# Mutating an antibody Fv against ClpS

ClpS is a bacterial adapter protein that delivers substrates to the ATP-dependent Clp protease. The site bound in the models was mostly helical, mixing methionines with polar and charged side chains.

Target sequence: MSKDSAKHSAIFHSIAGHAGDDDWDQSHGDEDYDDGLAVEEDKPKLKPPRQYKVMVMNDDYTPMEFVVQVLMTFFAMDNAKATRVMMSVHTKGRGICGTFSHEIAETKVDQVNEFSRINQHPLMCTMEEA

Starting Fv: VH: QVQLVQSGAEVKKPGASVKVSCKASGYTFTSHGIHWVRQAPGQGLEWMGYIDPNFGLIKYAQNFQDRVTMTRDTSISTAYMELSRLRSDDTAVYYCARFYGDRNGMKFDYWGQGTTVTVSS VL: DIVMSQSPSSLSASVGDRVTITCKSSQSIYDSDIDQNILAWYQQKPGKSPKLLIYWASNLESGVPDRFSGSGSGTDFTLTISSLQPEDFATYYCQQLFDPFTFGQGTKLEIK

Co-folded model of the target and the binder:
Amino acid sequence: MSKDSAKHSAIFHSIAGHAGDDDWDQSHGDEDYDDGLAVEEDKPKLKPPRQYKVMVMNDDYTPMEFVVQVLMTFFAMDNAKATRVMMSVHTKGRGICGTFSHEIAETKVDQVNEFSRINQHPLMCTMEEA
Amino acid sequence: QVQLVQSGAEVKKPGASVKVSCKASGYTFTSHGIHWVRQAPGQGLEWMGYIDPNFGLIKYAQNFQDRVTMTRDTSISTAYMELSRLRSDDTAVYYCARFYGDRNGMKFDYWGQGTTVTVSS
Amino acid sequence: DIVMSQSPSSLSASVGDRVTITCKSSQSIYDSDIDQNILAWYQQKPGKSPKLLIYWASNLESGVPDRFSGSGSGTDFTLTISSLQPEDFATYYCQQLFDPFTFGQGTKLEIK
């Protein structure tokens, strides 16, 4: 196990490690938007991309440890952050996992729901516009 | 009765590595994160990082990112912290601590007895 | 990183005194989703491991004498010992449990 794994401790590798340069895309100064958005009429007042919050919902059957595991695995949360979000599922009926662009949010939702089904837990992950 | 028992004191030369063990008992080892905290002589507590024993998920404090490795062996309920490229200011007592987090609190509720590491030429 | 600043660095007090130790964070450590301040207090005697006193800023850990209490919210927190006992001679640390975790530099309490 190399020390580099610690830097990629985010379970997803924030793939972004391209970060190196990103490329991303992001980057662009904004985000260069996909086109129909960024340049329709007025460039200086470009709106940022729509953001979606991803959340997990309370249920009476999913173990708390599994929820913490999901949060650490799919949302790069540390142990204490994952615990706090898990507790908010308990206290507020849902836990906010993060805010992402539409495509990334859909991917996160799909990953968590599939992981939950494979592990035979009813945990539901959803998204809504932030 | 939860207990964390650490390996014995170590004396090292600059440039060497040290690996400290922390054996847990009295609870389900994979249910709680293990954090490492050090304390130089006459100084305060400094958080070094943690490992989640269930999946080996880790996070290191920035100051140690290049030199620390945290691992575990679930078959013997033991966590490990290895610090490389030691220098004299790494002389400290190194603690492991159990993280407890649920509706009844967020806290380091049990600590190992500490492992003294002395780095001297 | 969230910096935790304790004051005073040391103090001397007599048995029976009321003692107050403060801890200030460089940014809020209140989590509105769980309505808790994510702060713990520890006592450490020479040569010993830290011992948990208070979690969530004000909740007393089981087995800790009720002369210890914690208060505060947001960025300003206080540990109070209402009537100092001889066994309270120790160093006290606050800790925030956001990432990365950080401790205050400690307050050494000496009995006069």

Every structure and every effect on binding described here was computed by a predictive model, and none was measured. HC and LC mark the binder's heavy and light chains, each numbered sequentially, and residues without a prefix belong to ClpS. Each step mutated the incumbent, the best design up to that point.

## 1. HC G101L

HC G101, in CDR-H3, only grazed T83 and M86. Following HC G101L, ClpS was predicted to be bound far worse than by the incumbent. The variant could not be placed reliably on the target. The loop may have needed glycine's small size or backbone freedom.

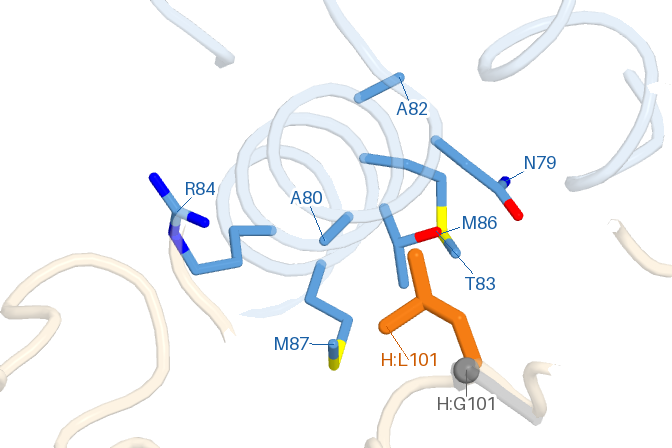
HC G101L on the incumbent's pose near T83 and M86, with the old residue gray, the new one orange and target residues blue. Throughout, dashed lines are the polar contacts of just the one model drawn; the text goes by what most predictions agree on, which may be fewer bonds.

## 2. HC D102S/LC I34L

HC D102, in CDR-H3, brushed M64, T83, M86 and M87, while LC I34, in CDR-L1, lay against R84 and M87. Predicted binding strength for the double variant seemed lower than for the incumbent. No dependable pose emerged, and the two mutations' effects could not be separated.

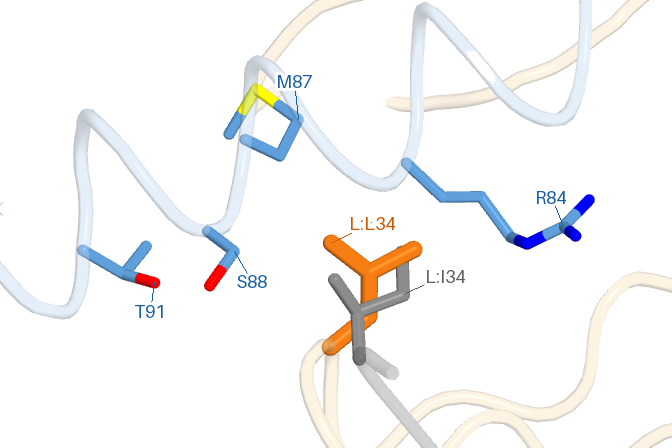
LC I34L beside R84, M87, S88 and T91.

## 3. LC F98Y

LC F98, in CDR-L3, rested on R84. With LC F98Y, the binder was expected to hold ClpS more avidly, and this variant became the incumbent.

The tyrosine kept the packing and hydrogen-bonded to R84 through its own backbone. Elsewhere, HC D52 gained a hydrogen bond to Q69 and HC K59 met D78. Since the new bond to R84 did not use the added hydroxyl, the benefit may have come from subtly better seating.

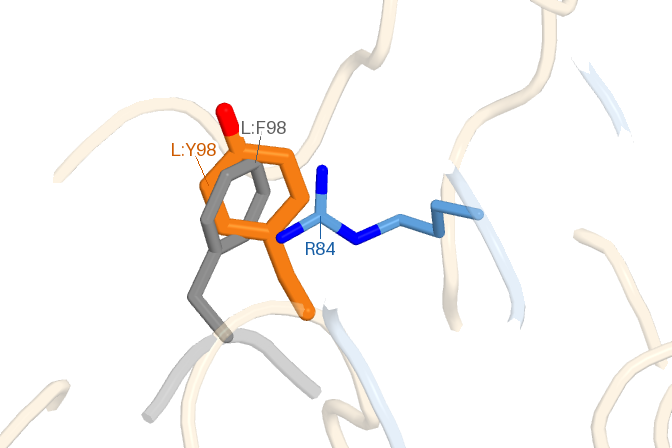
LC F98Y beside R84.

## 4. HC F55I

HC F55, in CDR-H2, contacted Q69 and F115. The prediction for HC F55I on the target was a probable impairment. Isoleucine reached only Q69, the pose shifted, and both the HC D52 bond to Q69 and the HC D102 contact with M64 disappeared. A shorter, branched side chain apparently supported this edge less well than a flat ring.

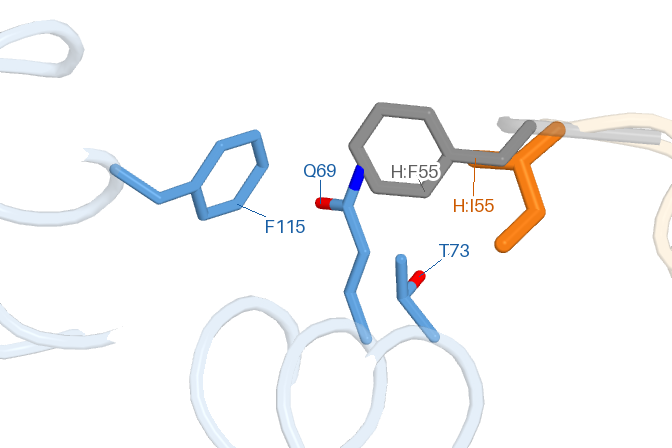
HC F55I with Q69, T73 and F115.

## 5. LC D31W

LC D31, in CDR-L1, lay against R84 and formed a salt bridge with it. Following LC D31W, modelled binding was far worse than the incumbent's. In a shifted pose, tryptophan still touched R84 and made hydrogen bonds to its backbone and to S88. These neutral contacts probably could not replace a negative charge beside the arginine.

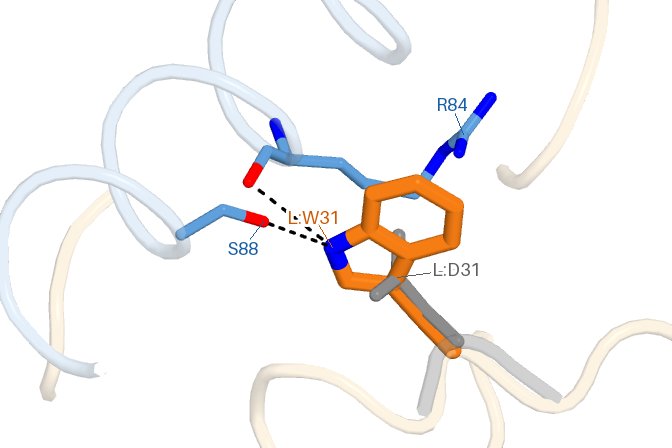
LC D31W with R84 and S88, the old binder overlaid on the new pose.

## 6. LC F101H

LC F101, in CDR-L3, covered A80. Computed binding strength for LC F101H seemed lower than for the incumbent. Histidine hardly reached A80, and although HC F99 picked up that residue, heavy-chain contacts with D78 and M64 were lost. Alanine's methyl group likely suited the larger, nonpolar ring better.

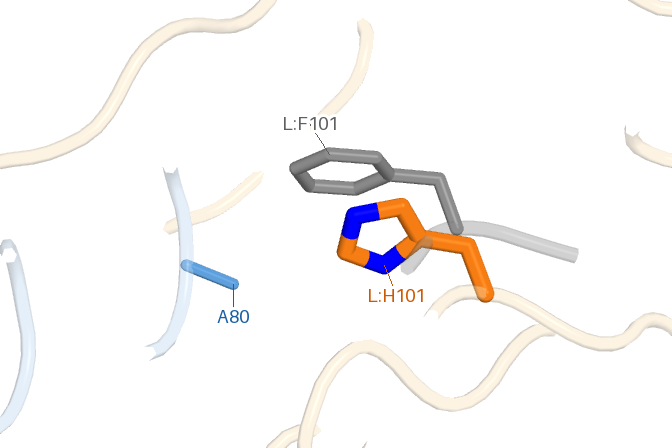
LC F101H beside A80.

## 7. HC Y50F/HC G101S

HC Y50, in CDR-H2, contacted M72, D78 and N79 and hydrogen-bonded to the N79 backbone, while HC G101 skimmed T83 and M86. With both mutations, the binder was predicted to bind far less avidly.

Phenylalanine kept the packing but lost the hydrogen bond. Serine bonded to T83, while HC F99 lost its contact there. The serine may have disturbed CDR-H3, although neither mutation was tested alone.

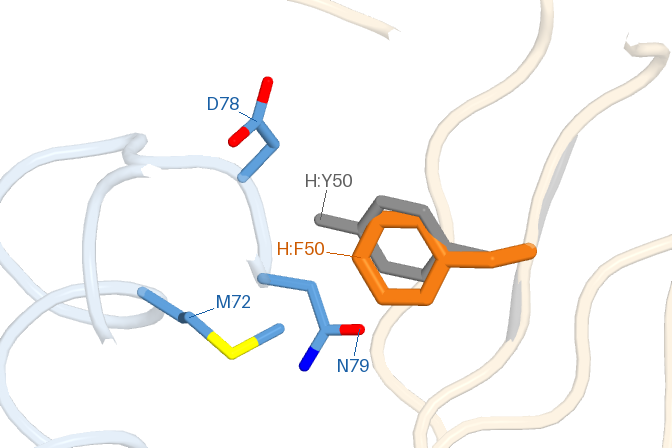
HC Y50F with M72, D78 and N79, the old binder overlaid on the new pose.

## 8. HC G101W

This mutation put the largest side chain where glycine had lightly touched T83 and M86. For HC G101W on the target, the model indicated a probable large impairment. As with leucine, no trustworthy pose resulted, again suggesting that the loop had little tolerance for a side chain here.

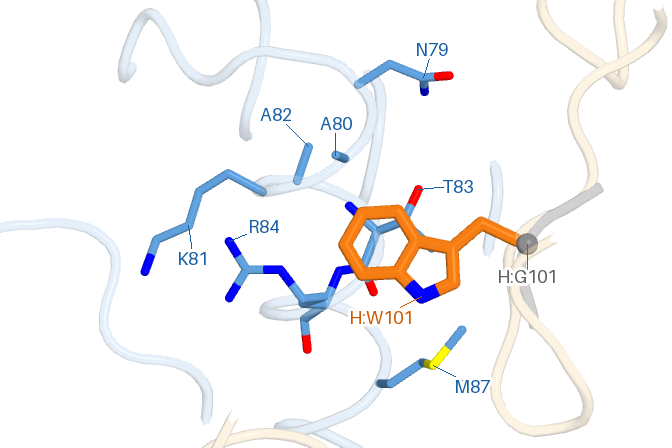
HC G101W on the incumbent's pose, near A80, T83, R84 and M87.

## 9. HC Y50F/LC F101G

HC Y50 sat against M72, D78 and N79, bonding to the N79 backbone, and LC F101 covered A80. Following the paired mutations, ClpS was expected to be bound worse than by the incumbent.

HC F50 lacked the hydrogen bond and the M72 contact, and LC G101 made no lasting contact. A new salt bridge from HC K59 to D78 and packing of LC P100 on A80 apparently did not compensate.

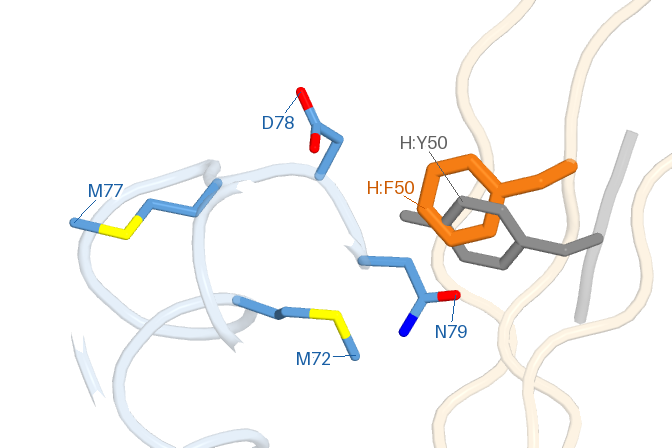
HC Y50F with M72, M77, D78 and N79.

## 10. HC G33F

HC G33, in CDR-H1, had no consistent contact with ClpS. Predicted binding strength for HC G33F seemed higher than for the incumbent, so the mutation was carried forward with LC F98Y.

The ring settled against V68, M72 and N79, although HC F55 lost touch with F115. It probably filled vacant space over a largely hydrophobic patch. Unlike HC G101, this glycine appeared to have room beside it.

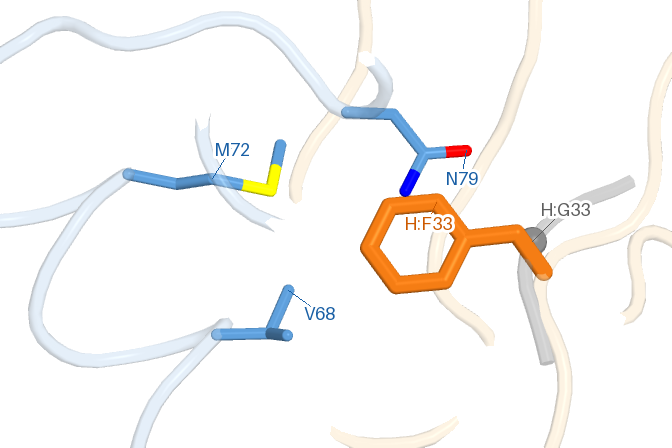
HC G33F with V68, M72 and N79.

## 11. LC W56E/LC L97K

LC W56, in CDR-L2, leaned on M87, and LC L97, in CDR-L3, grazed A80. With these two charges introduced, the binder was modelled as binding less avidly.

Glutamate made no stable contact, lysine only brushed A80 and R84, and HC M106 lost its packing on A80 and M87. Reduced hydrophobic cover for M87 was a plausible cause, though either mutation could have contributed.

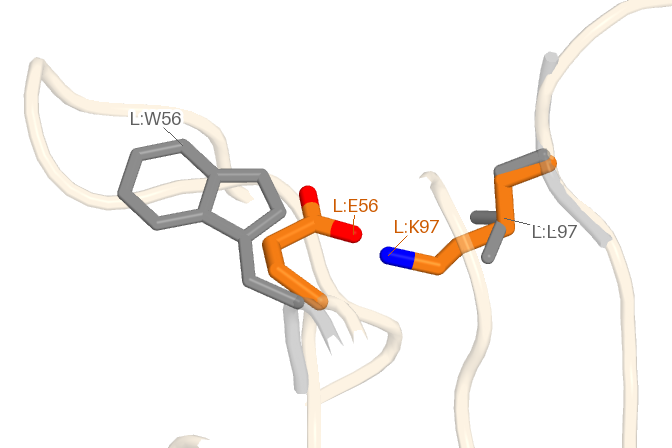
LC W56E/LC L97K, the old binder overlaid on the new pose, with no target residue close enough to draw.

## 12. HC H35L

HC H35, in CDR-H1, hydrogen-bonded to N79. HC H35L on the target was computed to be a probable impairment. Leucine lost contact, the pose moved, and both HC M106 and LC F101 came off A80. The histidine's bond, which a leucine side chain cannot make, may have helped position the Fv.

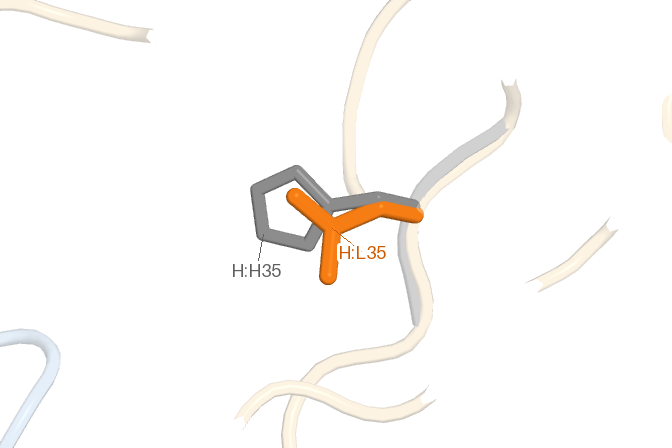
HC H35L, the old binder overlaid on the new pose, with no target residue close enough to draw.

## 13. HC G101W/HC R103P

In CDR-H3, HC G101 lightly touched T83 and M86, as HC R103 did M64 and M87. Following both mutations, ClpS was predicted to be bound far worse than by the incumbent.

Tryptophan now contacted M64, E65, V68, T83 and M86, and proline met M64 and H90, while HC M106 left A80. The added contacts did not explain the result. Loop strain was one possibility.

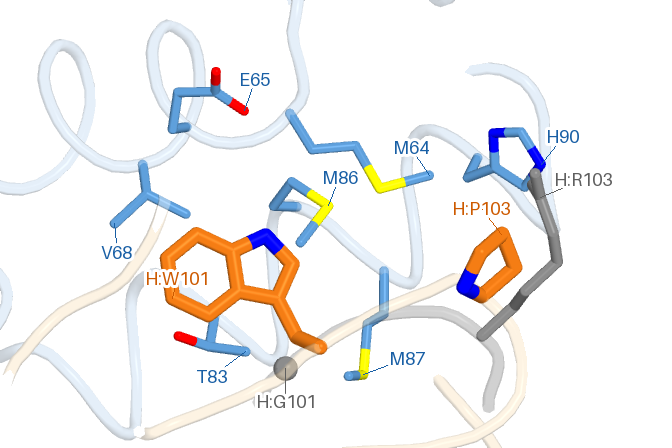
HC G101W/HC R103P near M64, V68, T83, M86 and H90, the old binder overlaid on the new pose.

## 14. HC F99S

HC F99, in CDR-H3, lay across N79 and T83. Modelled binding strength for HC F99S seemed far lower than for the incumbent. The pose was too uncertain to interpret, but replacing the ring with a small polar group probably left a gap in the middle of the interface.

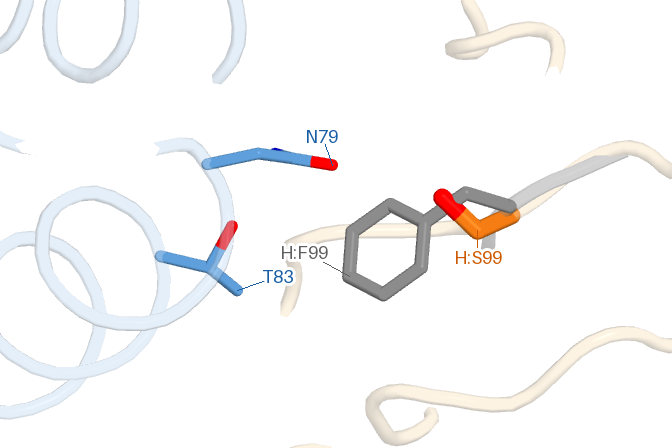
HC F99S on the incumbent's pose, with N79 and T83.

## 15. HC S31Q

HC S31, in CDR-H1, just reached E65. With HC S31Q, the binder was expected to bind much as before, and the incumbent stayed. Glutamine touched E65 just as faintly, suggesting a peripheral position that contributed little.

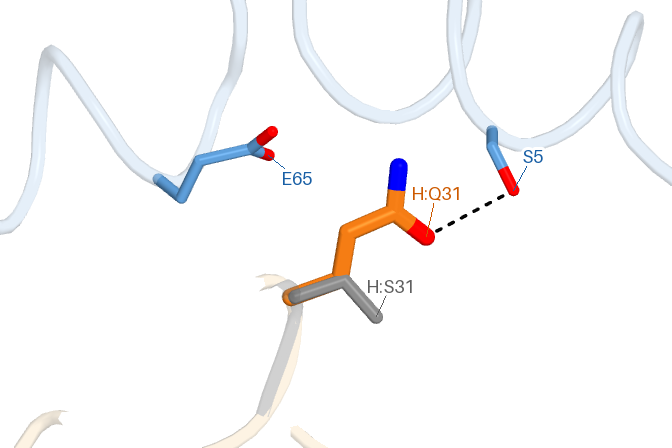
HC S31Q with S5 and E65, the old binder overlaid on the new pose.

## 16. HC Y50D/LC P100G

HC Y50 contacted M72 and N79 and bonded to the N79 backbone, while LC P100, in CDR-L3, rested on D78. The prediction for this pair on the target was a probable improvement, and both mutations entered the incumbent.

HC D50 scarcely touched N79 and HC K59 left D78, but the backbone of LC G100 hydrogen-bonded to D78. Glycine offers an amide hydrogen that proline lacks, and HC F33, already covering M72 and N79, may have made the tyrosine dispensable. Neither mutation could be credited alone.

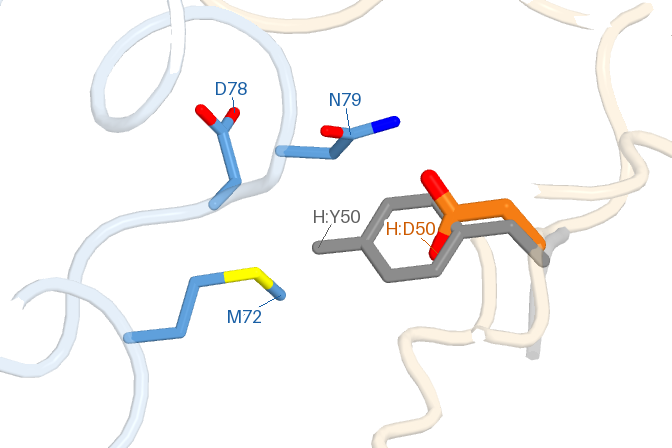
HC Y50D with M72, D78 and N79.

## 17. HC H35L/HC F99Y

HC H35 hydrogen-bonded to N79, and HC F99 packed against N79 and T83. Following the two mutations, predicted binding was far worse than the incumbent's.

Leucine again lost contact and the pose shifted, although tyrosine kept the packing and added a bond to T83. Losing the histidine likely contributed, as in step 12, while the tyrosine's own effect remained unresolved.

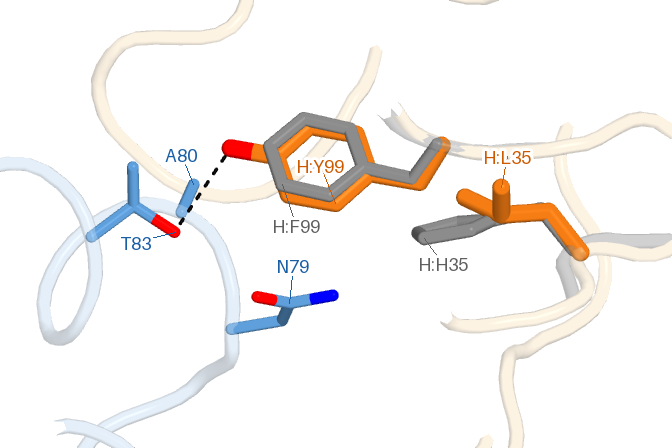
HC H35L/HC F99Y with N79, A80 and T83, the old binder overlaid on the new pose.

## What ClpS wants from a binder

The best design carried HC G33F/HC Y50D/LC F98Y/LC P100G. It had a confidently modelled interface and was predicted to bind far better than the starting Fv.

Final sequence: VH: QVQLVQSGAEVKKPGASVKVSCKASGYTFTSHFIHWVRQAPGQGLEWMGDIDPNFGLIKYAQNFQDRVTMTRDTSISTAYMELSRLRSDDTAVYYCARFYGDRNGMKFDYWGQGTTVTVSS VL: DIVMSQSPSSLSASVGDRVTITCKSSQSIYDSDIDQNILAWYQQKPGKSPKLLIYWASNLESGVPDRFSGSGSGTDFTLTISSLQPEDFATYYCQQLYDGFTFGQGTKLEIK

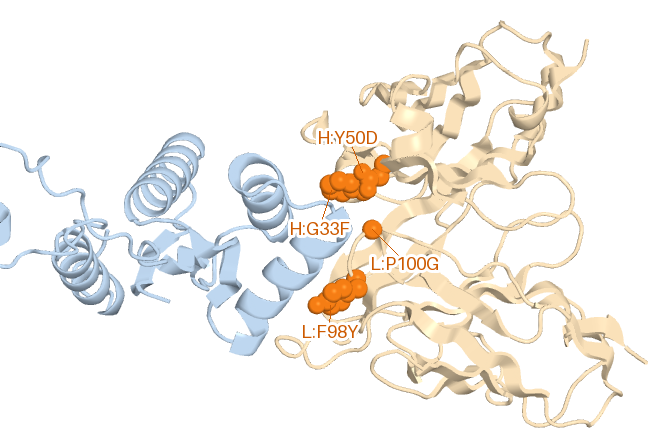
The final complex, with ClpS pale blue, the binder pale orange and side chains that differ from the start as orange spheres.

On the heavy chain, the predictions favored phenylalanines at HC 33 over V68 and M72, at HC 55 against Q69, and at HC 99 across N79 and T83, with HC H35 hydrogen-bonding to N79. On the light chain, they favored the nonpolar ring of LC F101 on A80, and acidic LC D31 together with LC Y98 at R84. Hydrophobic cover of M87 by LC I34, LC W56 and HC M106 was retained, though not tested residue by residue. HC D50 and LC G100 were favored as a pair.

The predictions went against every variant that replaced HC G101 or HC H35, against removing the charge partner of R84, and against smaller side chains at HC 55, HC 99 or LC 101. They favored added bulk where space appeared vacant, whereas extra contacts generally did not pay when the pose shifted or CDR-H3 lost its existing packing.